Nanobody mutations at a helical face of a bacterial carrier domain

The site on this target, a bacterial carrier domain-containing protein, poses a problem of mixed chemistry. Its helices present leucine, isoleucine, valine and methionine side chains among acids, glutamines and serines. A binder has to cover the nonpolar surface without stripping water from polar groups and leaving them unpaired.

Target sequence: MKHEQLVREFFARNAASSLPEGQDGLDVYYLDAGLIDSFGIVTMISDFESALGITFTAEDMQSYEFQTVGGLIGILDRLAASSAA

Starting binder, a 119-residue nanobody: EVQLVESGGGVVQPGGSLRLSCAASGSIFNVLFMAWYRQAPGKQRELVALIMGDRPIFSADSVKGRFTISRVNAKDTVYLQMNSLRPEDTALYYCYMLQRPRGPLLEYWGQGTLVTVSS

Computed backbone of the complex, before any changes:
């Protein structure tokens, strides 16, 4: 983690079903799985930026990592570490 | 500001094809993604396809294998190639852009282009 619980709680609040536990949940492509729609993407960006004091870049969002739950956690961990200096 | 202008809609028979275009103009800066949505009469607006940079990220299950989103050479134009069209694809199709030119996230919608698939 550092932010695995935050991300899992976000999807738990916003999806009708929860993610699988462990690595299977981390490998989920959350848009393809229907856990959020495109409206949910804007909310997700805003919520994480506010909660962590970070700013996603276009490069972060264009990355392959941004598409999966685990990759998203990795991006958040990196961005939060950079802003916490 | 940003203005999104859709084109390419029209009337087509089932099994036909159309290509929608969305030209973005104005202060385009730090685009996070662009997308196509559609809204059929009496239905909620739904995401059809989404692209980040030049990489297609998502297509709705109802259009997978039939619709392709693309973006040409860093131009601010996005396309939706629609093949094997069905009557249920009849809708007003909207272009969408999310960008962050400075601080806040800014959303932009086009006026829509009508696609009618009639048997």
């Amino acid at each position: 983690m550092k932010h695995e619980q935050l991300v899992r709680e976000f999807f738990a609040r916003n999806a009708a079903s929860s993610l699988p536990e462990g690595q299977d949940g981390l490998d989920v492509y959350y848009l393809d799985a229907g856990l959020i729609d495109s409206f949910g993407i804007v909310t997700m960006i805003s919520d994480f930026e506010s909660a962590l004091g970070i700013t996603f870049t276009a490069e972060d969002m264009q990355s392959y990592e941004f598409q999966t739950v685990g990759g998203l956690i990795g991006i958040l961990d990196r961005l939060a570490a950079s802003s916490a200096a | 500001e940003v203005q999104l202008v859709e084109s390419g809609g029209g009337v087509v028979q089932p099994g036909g094809s159309l290509r929608l275009s969305c030209a973005a103009s104005g202060s385009i800066f730090n685009v996070l993604f662009m997308a196509w949505y559609r809204q059929a009469p009496g239905k909620q607006r739904e995401l059809v396809a989404l692209i980040m940079g030049d990489r297609p990220i998502f297509s709705a299950d109802s259009v997978k294998g039939r619709f392709t989103i693309s973006r040409v050479n860093a131009k601010d134009t996005v396309y939706l190639q629609m093949n094997s069209l069905r009557p249920e694809d009849t809708a007003l199709y909207y272009c969408y852009m999310l960008q962050r030119p400075r601080g806040p996230l800014l959303e932009y919608w086009g006026q829509g282009t009508l696609v009618t698939v009639s048997s």

Residues are numbered sequentially along each chain, not by an antibody scheme. All structures are computed, and every effect comes from comparing predicted interfaces rather than from measurement. Each variant is made from the baseline, the best design so far.

1. Mutating binder leucine 50 to asparagine, in CDR2, weakens predicted binding. Leu50 only grazes target Ile41, yet with asparagine there the nanobody cannot be placed reliably on the target. There are no new contacts to examine, but a polar amide may be a poor neighbour for the hydrocarbon side chain of Ile41. The starting design remains the baseline.

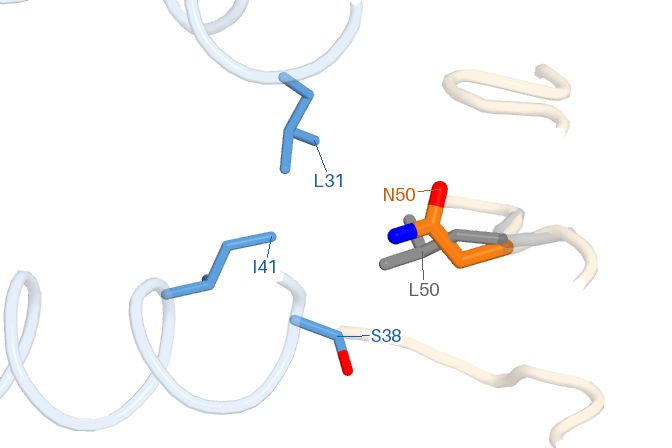
Binder leucine 50 to asparagine, laid onto the earlier design's pose, with the old side chain gray, the new one orange and target Leu31, Ser38 and Ile41 blue. These views use one predicted model apiece and draw its polar contacts as dashes; the description keeps to bonds found in a majority of the models.

2. Upon mutation of binder glycine 53 to threonine, also in CDR2, the complex is predicted to form less readily. Gly53 lies just within reach of target Gln62, and the variant has no dependable docked arrangement. A branched side chain might crowd this spot or restrict a backbone shape that glycine allows. Glycine stays.

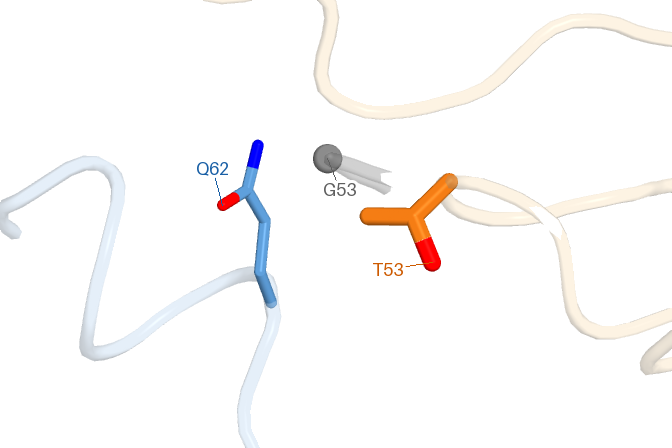
Binder glycine 53 to threonine, with target Gln62.

3. The variant with binder arginine 100 changed to tyrosine shows diminished binding in the prediction. In the baseline this CDR3 arginine forms a salt bridge with target Glu49 and rests against target Thr55. The variant's position on the target is uncertain, but a neutral phenol cannot replace the positive charge, so loss of the ion pair is a plausible cause. Arg100 is retained.

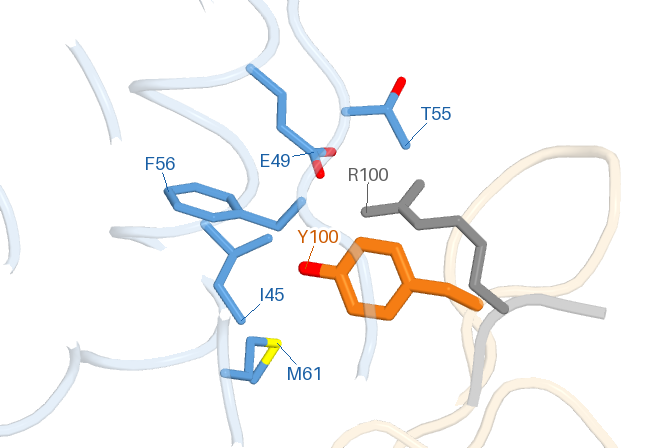
Binder arginine 100 to tyrosine, laid onto the earlier design's pose, with target Ile45, Glu49, Thr55, Phe56 and Met61.

4. The computed effect of binder leucine 50 to valine is to weaken binding. As with asparagine, no trustworthy complex emerges. Valine is still nonpolar, so hydrophobicity alone seems insufficient here. It is shorter than leucine and branches closer to the backbone, which may put target Ile41 out of reach. The baseline is unchanged.

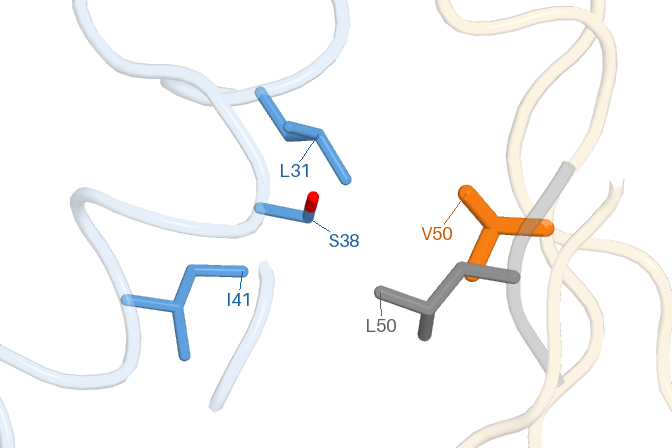
Binder leucine 50 to valine, with target Leu31, Ser38 and Ile41.

5. With binder tyrosine 96 mutated to tryptophan, in CDR3, the modelled complex forms more readily. Tyr96 makes only glancing contact with target Val42, whereas Trp96 lies against target Ser38. The larger indole may fill space that the phenol leaves open.

The surroundings shift too. Binder Val31 gains a backbone hydrogen bond to target Gln62, binder Leu47 moves from target Ser38 to Asp37, and binder Met52 exchanges target Met61 and Phe66 for Gln67. The benefit may therefore come partly from a reseating of the interface. This variant becomes the baseline.

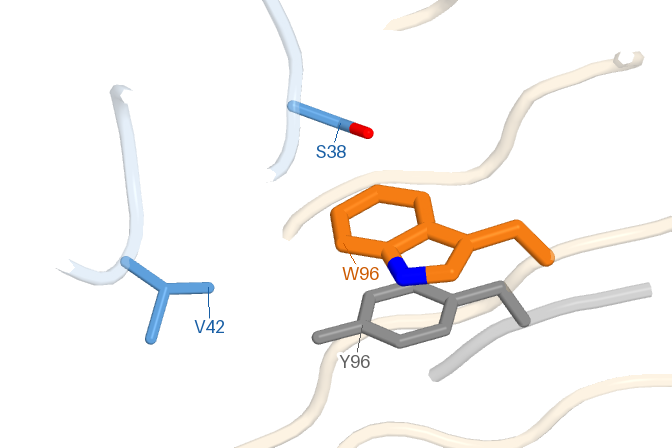
Binder tyrosine 96 to tryptophan, with target Ser38 and Val42.

6. In the variant taking binder phenylalanine 58 to tryptophan, predicted binding is diminished. Either ring at this CDR2 position sits against target Asp32 and Gly34, and elsewhere binder Asn30 gains contact with target Ala58. The larger ring finds no new partner, but the contacts do not explain the decline. Phe58 stays.

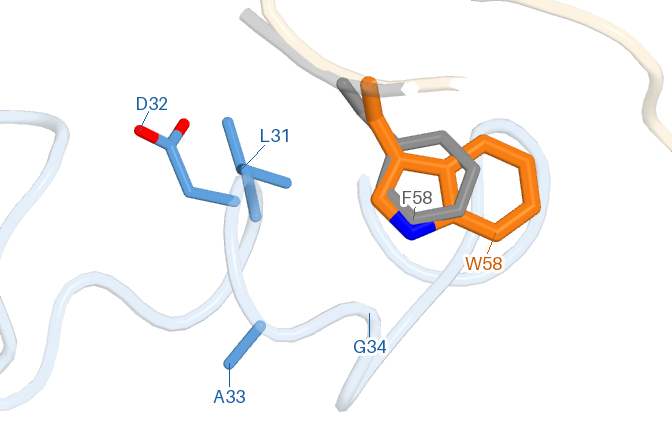
Binder phenylalanine 58 to tryptophan, with target Leu31, Asp32, Ala33 and Gly34.

7. Changing binder isoleucine 57 to lysine, in CDR2, leaves predicted binding about as it is. Ile57 leans on target Leu31. Lysine keeps that contact, reaches target Gln67 and hydrogen bonds to it, and engages target Asp32 through both a salt bridge and a hydrogen bond between backbones.

Elsewhere, binder Asn30 meets target Ala58 and binder Phe33 meets target Leu31, while binder Phe58 loses target Asp32. That loss, and the cost of removing water from charged groups, may offset the new interactions. The baseline keeps Ile57.

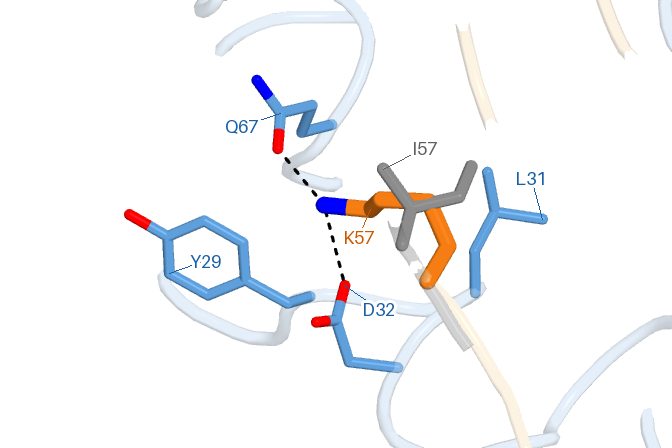
Binder isoleucine 57 to lysine, with target Tyr29, Leu31, Asp32 and Gln67.

8. Upon mutation of binder asparagine 30 to tyrosine, in CDR1, the complex is expected to form less readily. Asn30 brushes target Ala58, and tyrosine makes fuller contact with the same residue, so the contacts offer no clear cause. Possibly the small methyl group of alanine buries too little of an aromatic ring to repay its bulk. The mutation is dropped.

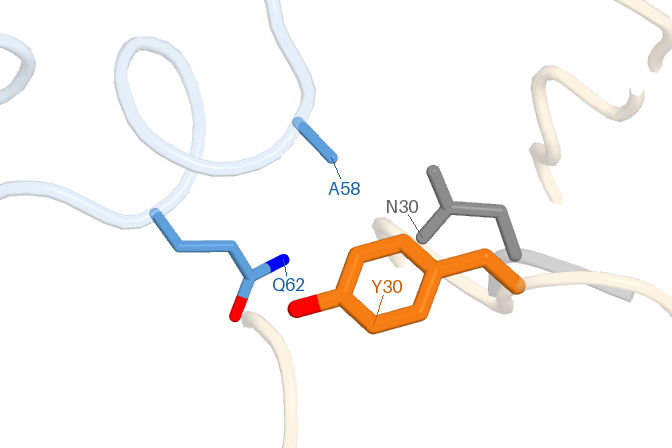
Binder asparagine 30 to tyrosine, with target Ala58 and Gln62.

9. The variant with binder phenylalanine 58 changed to tyrosine has roughly preserved binding in the prediction. The ring stays against target Asp32 and Gly34 and now also touches target Leu31. Together with the tryptophan variant, this suggests that a six-membered ring suits the position, with or without a hydroxyl. With no clear gain, the baseline retains Phe58.

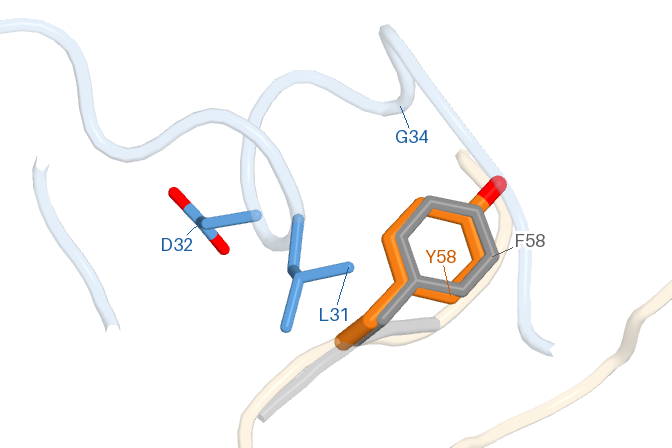
Binder phenylalanine 58 to tyrosine, with target Leu31, Asp32 and Gly34.

10. Mutating binder leucine 50 to tyrosine weakens modelled binding. In the current baseline Leu50 lightly touches target Ser38 and Ile41. Tyrosine presses against target Leu31 and Ile41 and hydrogen bonds to the backbone of that leucine, while binder Phe58 loses its contact with target Asp32. The ring may make its own contacts at the expense of its neighbours' fit. Leu50 stays.

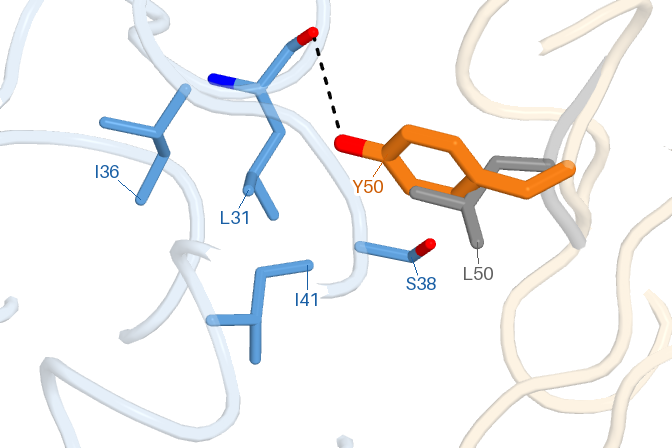
Binder leucine 50 to tyrosine, with target Leu31, Ile36, Ser38 and Ile41.

11. With binder leucine 50 mutated to arginine, the complex is predicted to form far less readily. Where leucine skims target Ser38 and Ile41, arginine yields no reliable bound structure. A long, charged side chain is probably hard to accommodate in this largely nonpolar spot. Asparagine, valine, tyrosine and arginine all fall short, which suggests that both the shape and the hydrophobicity of leucine matter. The baseline stands.

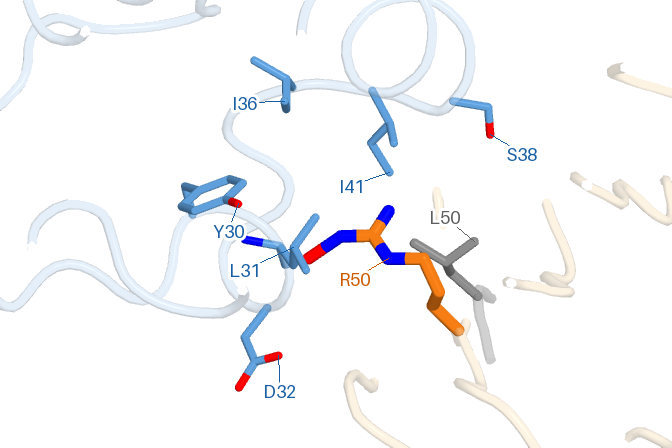
Binder leucine 50 to arginine, with target Tyr30, Leu31, Asp32, Ile36, Ser38 and Ile41.

12. In the variant taking binder leucine 32 to threonine, computed binding is enhanced. Leu32, in CDR1, contacts target Ala58 and Met61, and threonine keeps both and adds target Gln62. Nearby, binder Asn30 settles against target Ala58 and binder Phe33 gains target Leu31 and Met61, although the backbone hydrogen bond from binder Val31 to target Gln62 disappears.

The smaller, partly polar side chain may suit this border between methionine and glutamine, and may let the neighbouring phenylalanine reach more nonpolar surface. The new baseline carries Thr32 with Trp96.

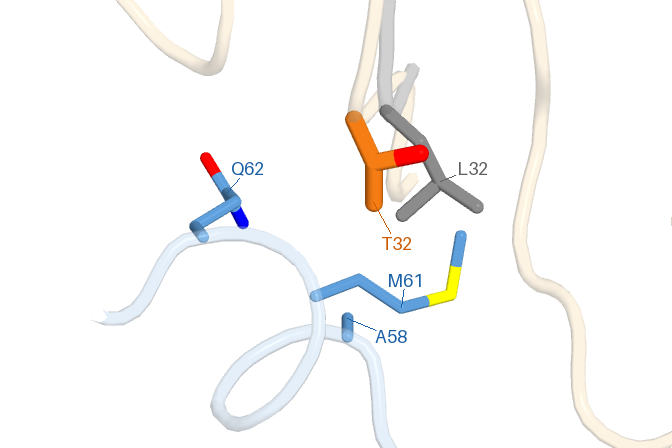
Binder leucine 32 to threonine, with target Ala58, Met61 and Gln62.

13. The predicted effect of binder leucine 98 to tyrosine is to weaken binding greatly. Leu98, in CDR3, spans target Val42 and Met61, but tyrosine holds only Val42. CDR1 also loosens: binder Asn30 and Thr32 both lose target Ala58, and Thr32 loses target Gln62.

New contacts of binder Leu50, Met52 and Trp96, with target Ser38, Met61 and Val42 respectively, do not compensate. The long, rigid ring may tip the nanobody away from its CDR1 contacts. Leu98 is retained.

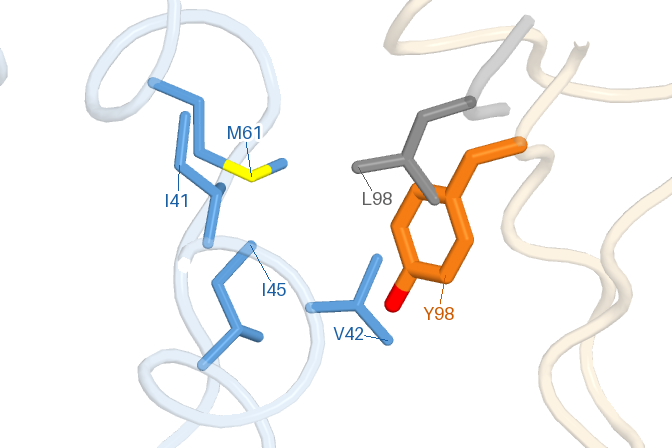
Binder leucine 98 to tyrosine, with target Ile41, Val42, Ile45 and Met61.

14. Upon mutation of binder methionine 52 to asparagine, in CDR2, the modelled complex forms less readily. Met52 lies along target Gln62 and Gln67. Asparagine keeps Gln62 and hydrogen bonds to the backbone of target Met61, but no longer reaches Gln67. Binder Val31 also regains its backbone hydrogen bond to target Gln62. These polar bonds appear to be worth less than the coverage given by a longer, flexible side chain. Met52 stays.

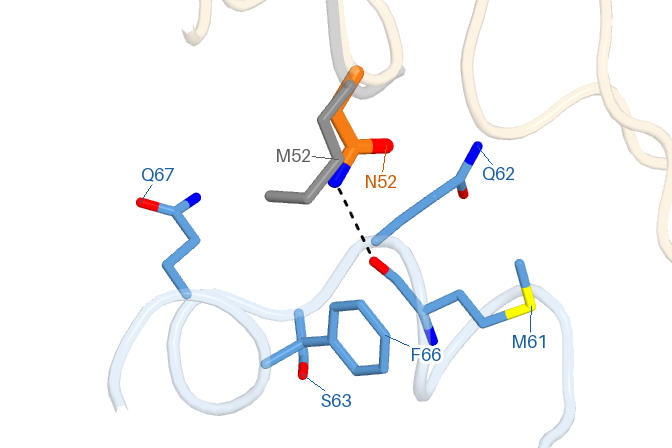
Binder methionine 52 to asparagine, with target Met61, Gln62, Ser63, Phe66 and Gln67.

15. The variant with binder glycine 53 changed to glutamine shows diminished predicted binding. Glutamine turns a marginal contact with target Gln62 into a fuller one, which does not account for the outcome. Since threonine also does worse, the loop may depend on the backbone freedom or small size of glycine. The baseline is unchanged.

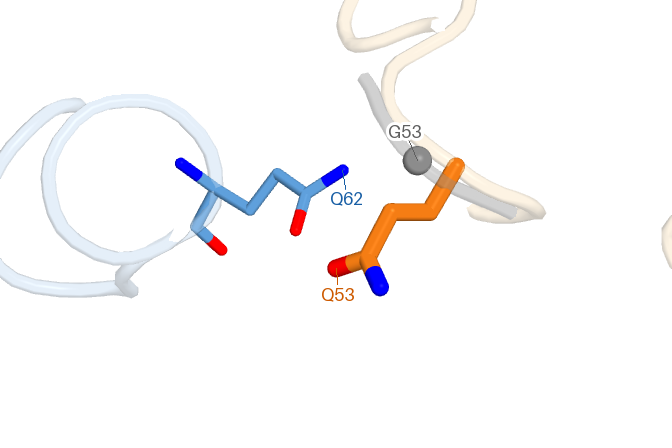
Binder glycine 53 to glutamine, with target Gln62.

16. Changing binder methionine 52 to tyrosine sharply weakens computed binding. The variant has no credible placement on the target, so the fate of the contacts with target Gln62 and Gln67 is unknown. Methionine may be able to bend along a surface for which asparagine is too short and tyrosine too bulky and stiff. The baseline keeps Met52.

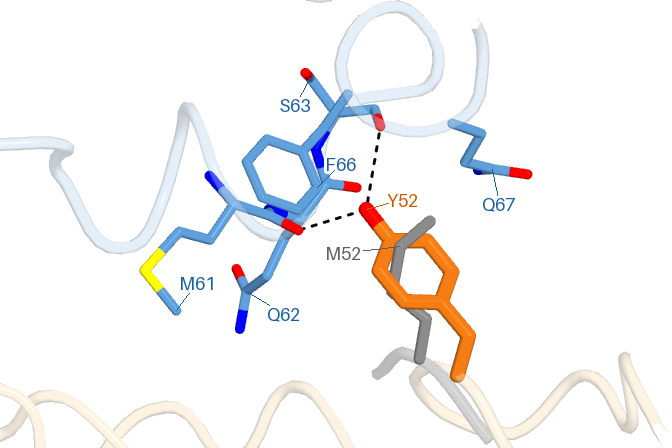
Binder methionine 52 to tyrosine, with target Met61, Gln62, Ser63, Phe66 and Gln67.

17. With binder isoleucine 57 mutated to lysine, now on the baseline containing Thr32, the complex is predicted to form more readily. As in variant 7, lysine keeps target Leu31, adds a salt bridge and a backbone-to-backbone hydrogen bond with target Asp32, and both touches and hydrogen bonds to target Gln67. Binder Phe58 again loses target Asp32.

Lysine plausibly suits this spot because its hydrocarbon stem can cover leucine while its charged tip meets polar partners. The only sequence difference from variant 7 is binder Thr32, so the benefit appears to depend on that background, though the lysine's own contacts do not show why. Lys57 joins the baseline.

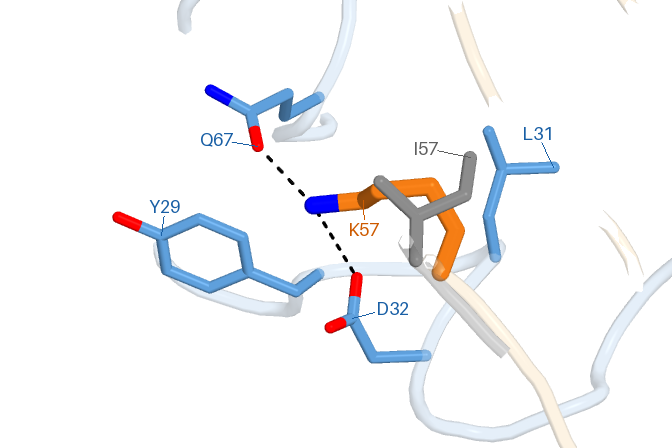
Binder isoleucine 57 to lysine, with target Tyr29, Leu31, Asp32 and Gln67.

18. In the variant taking binder valine 31 to isoleucine, predicted binding is essentially preserved. Both residues at this CDR1 position make only faint contact with target Gln62, so the extra carbon probably finds nothing to cover. The mutation is not carried forward.

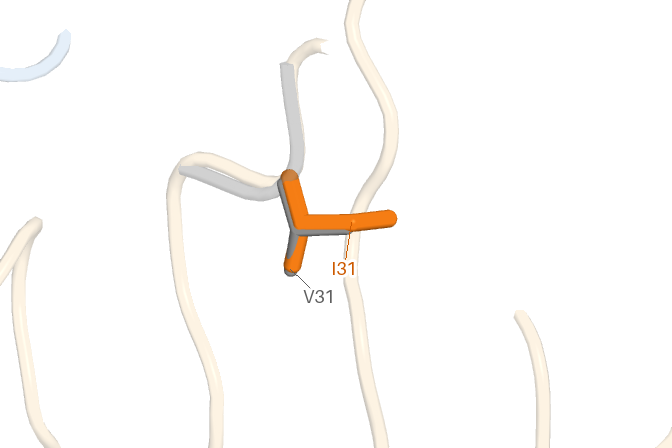
Binder valine 31 to isoleucine, with no target residue near enough to be drawn.

The best design overall is variant 17, which combines tyrosine 96 to tryptophan, leucine 32 to threonine and isoleucine 57 to lysine. Its predicted binding is far better than that of the starting nanobody, and its interface is modelled with confidence.

Final sequence: EVQLVESGGGVVQPGGSLRLSCAASGSIFNVTFMAWYRQAPGKQRELVALIMGDRPKFSADSVKGRFTISRVNAKDTVYLQMNSLRPEDTALYYCWMLQRPRGPLLEYWGQGTLVTVSS

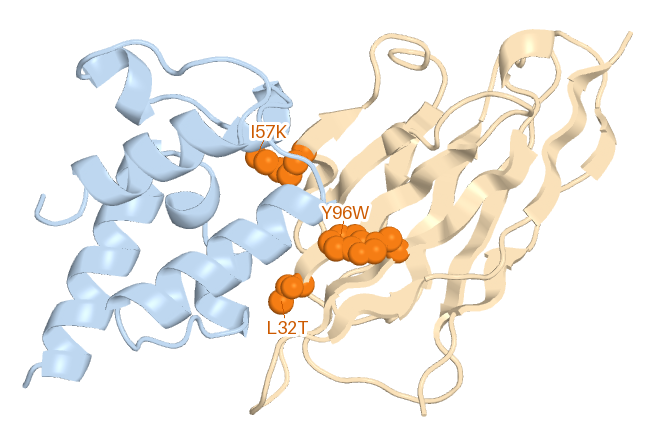
The whole final complex, with the target pale blue, the binder pale orange and the side chains that differ from the start as orange spheres.

The predictions favor a binder that covers the target's nonpolar patch with closely fitting side chains. Binder Phe33 contacts target Leu31, Ile41, Met61 and Phe66, binder Leu50 meets target Leu31 and Ile41, and binder Leu98 covers target Val42. Leucine is preferred over every alternative tried at 50 and 98. Binder Leu105 extends the coverage to target Ile45 and Met61, and binder Trp109 to target Phe39, though these two and Phe33 are untested by mutation.

Around that patch, the favored binder residues are tryptophan at 96 against target Ser38, a small threonine at 32 beside target Ala58, Met61 and Gln62, and a flexible methionine at 52 along target Gln62 and Gln67. Glycine is preferred at binder position 53, and phenylalanine or tyrosine at 58. Positive charges are favored opposite the target's acids: binder Arg100 with Glu49, and binder Lys57 with Asp32, the latter helping once Thr32 is present. Binder Tyr37 and Arg55, also untested, add hydrogen bonds to target Ser38 and to the backbone of target Gln62 and Ser63, respectively.

The predictions disfavor tyrosine at binder positions 30, 50, 52, 98 and 100, tryptophan at 58, shorter replacements at 50 and 52, and added side chains at 53. The largest predicted losses come from arginine at 50 and tyrosine at 52 or 98. An extra hydrogen bond or contact is not enough on this surface, and seems to pay only when the surrounding fit holds.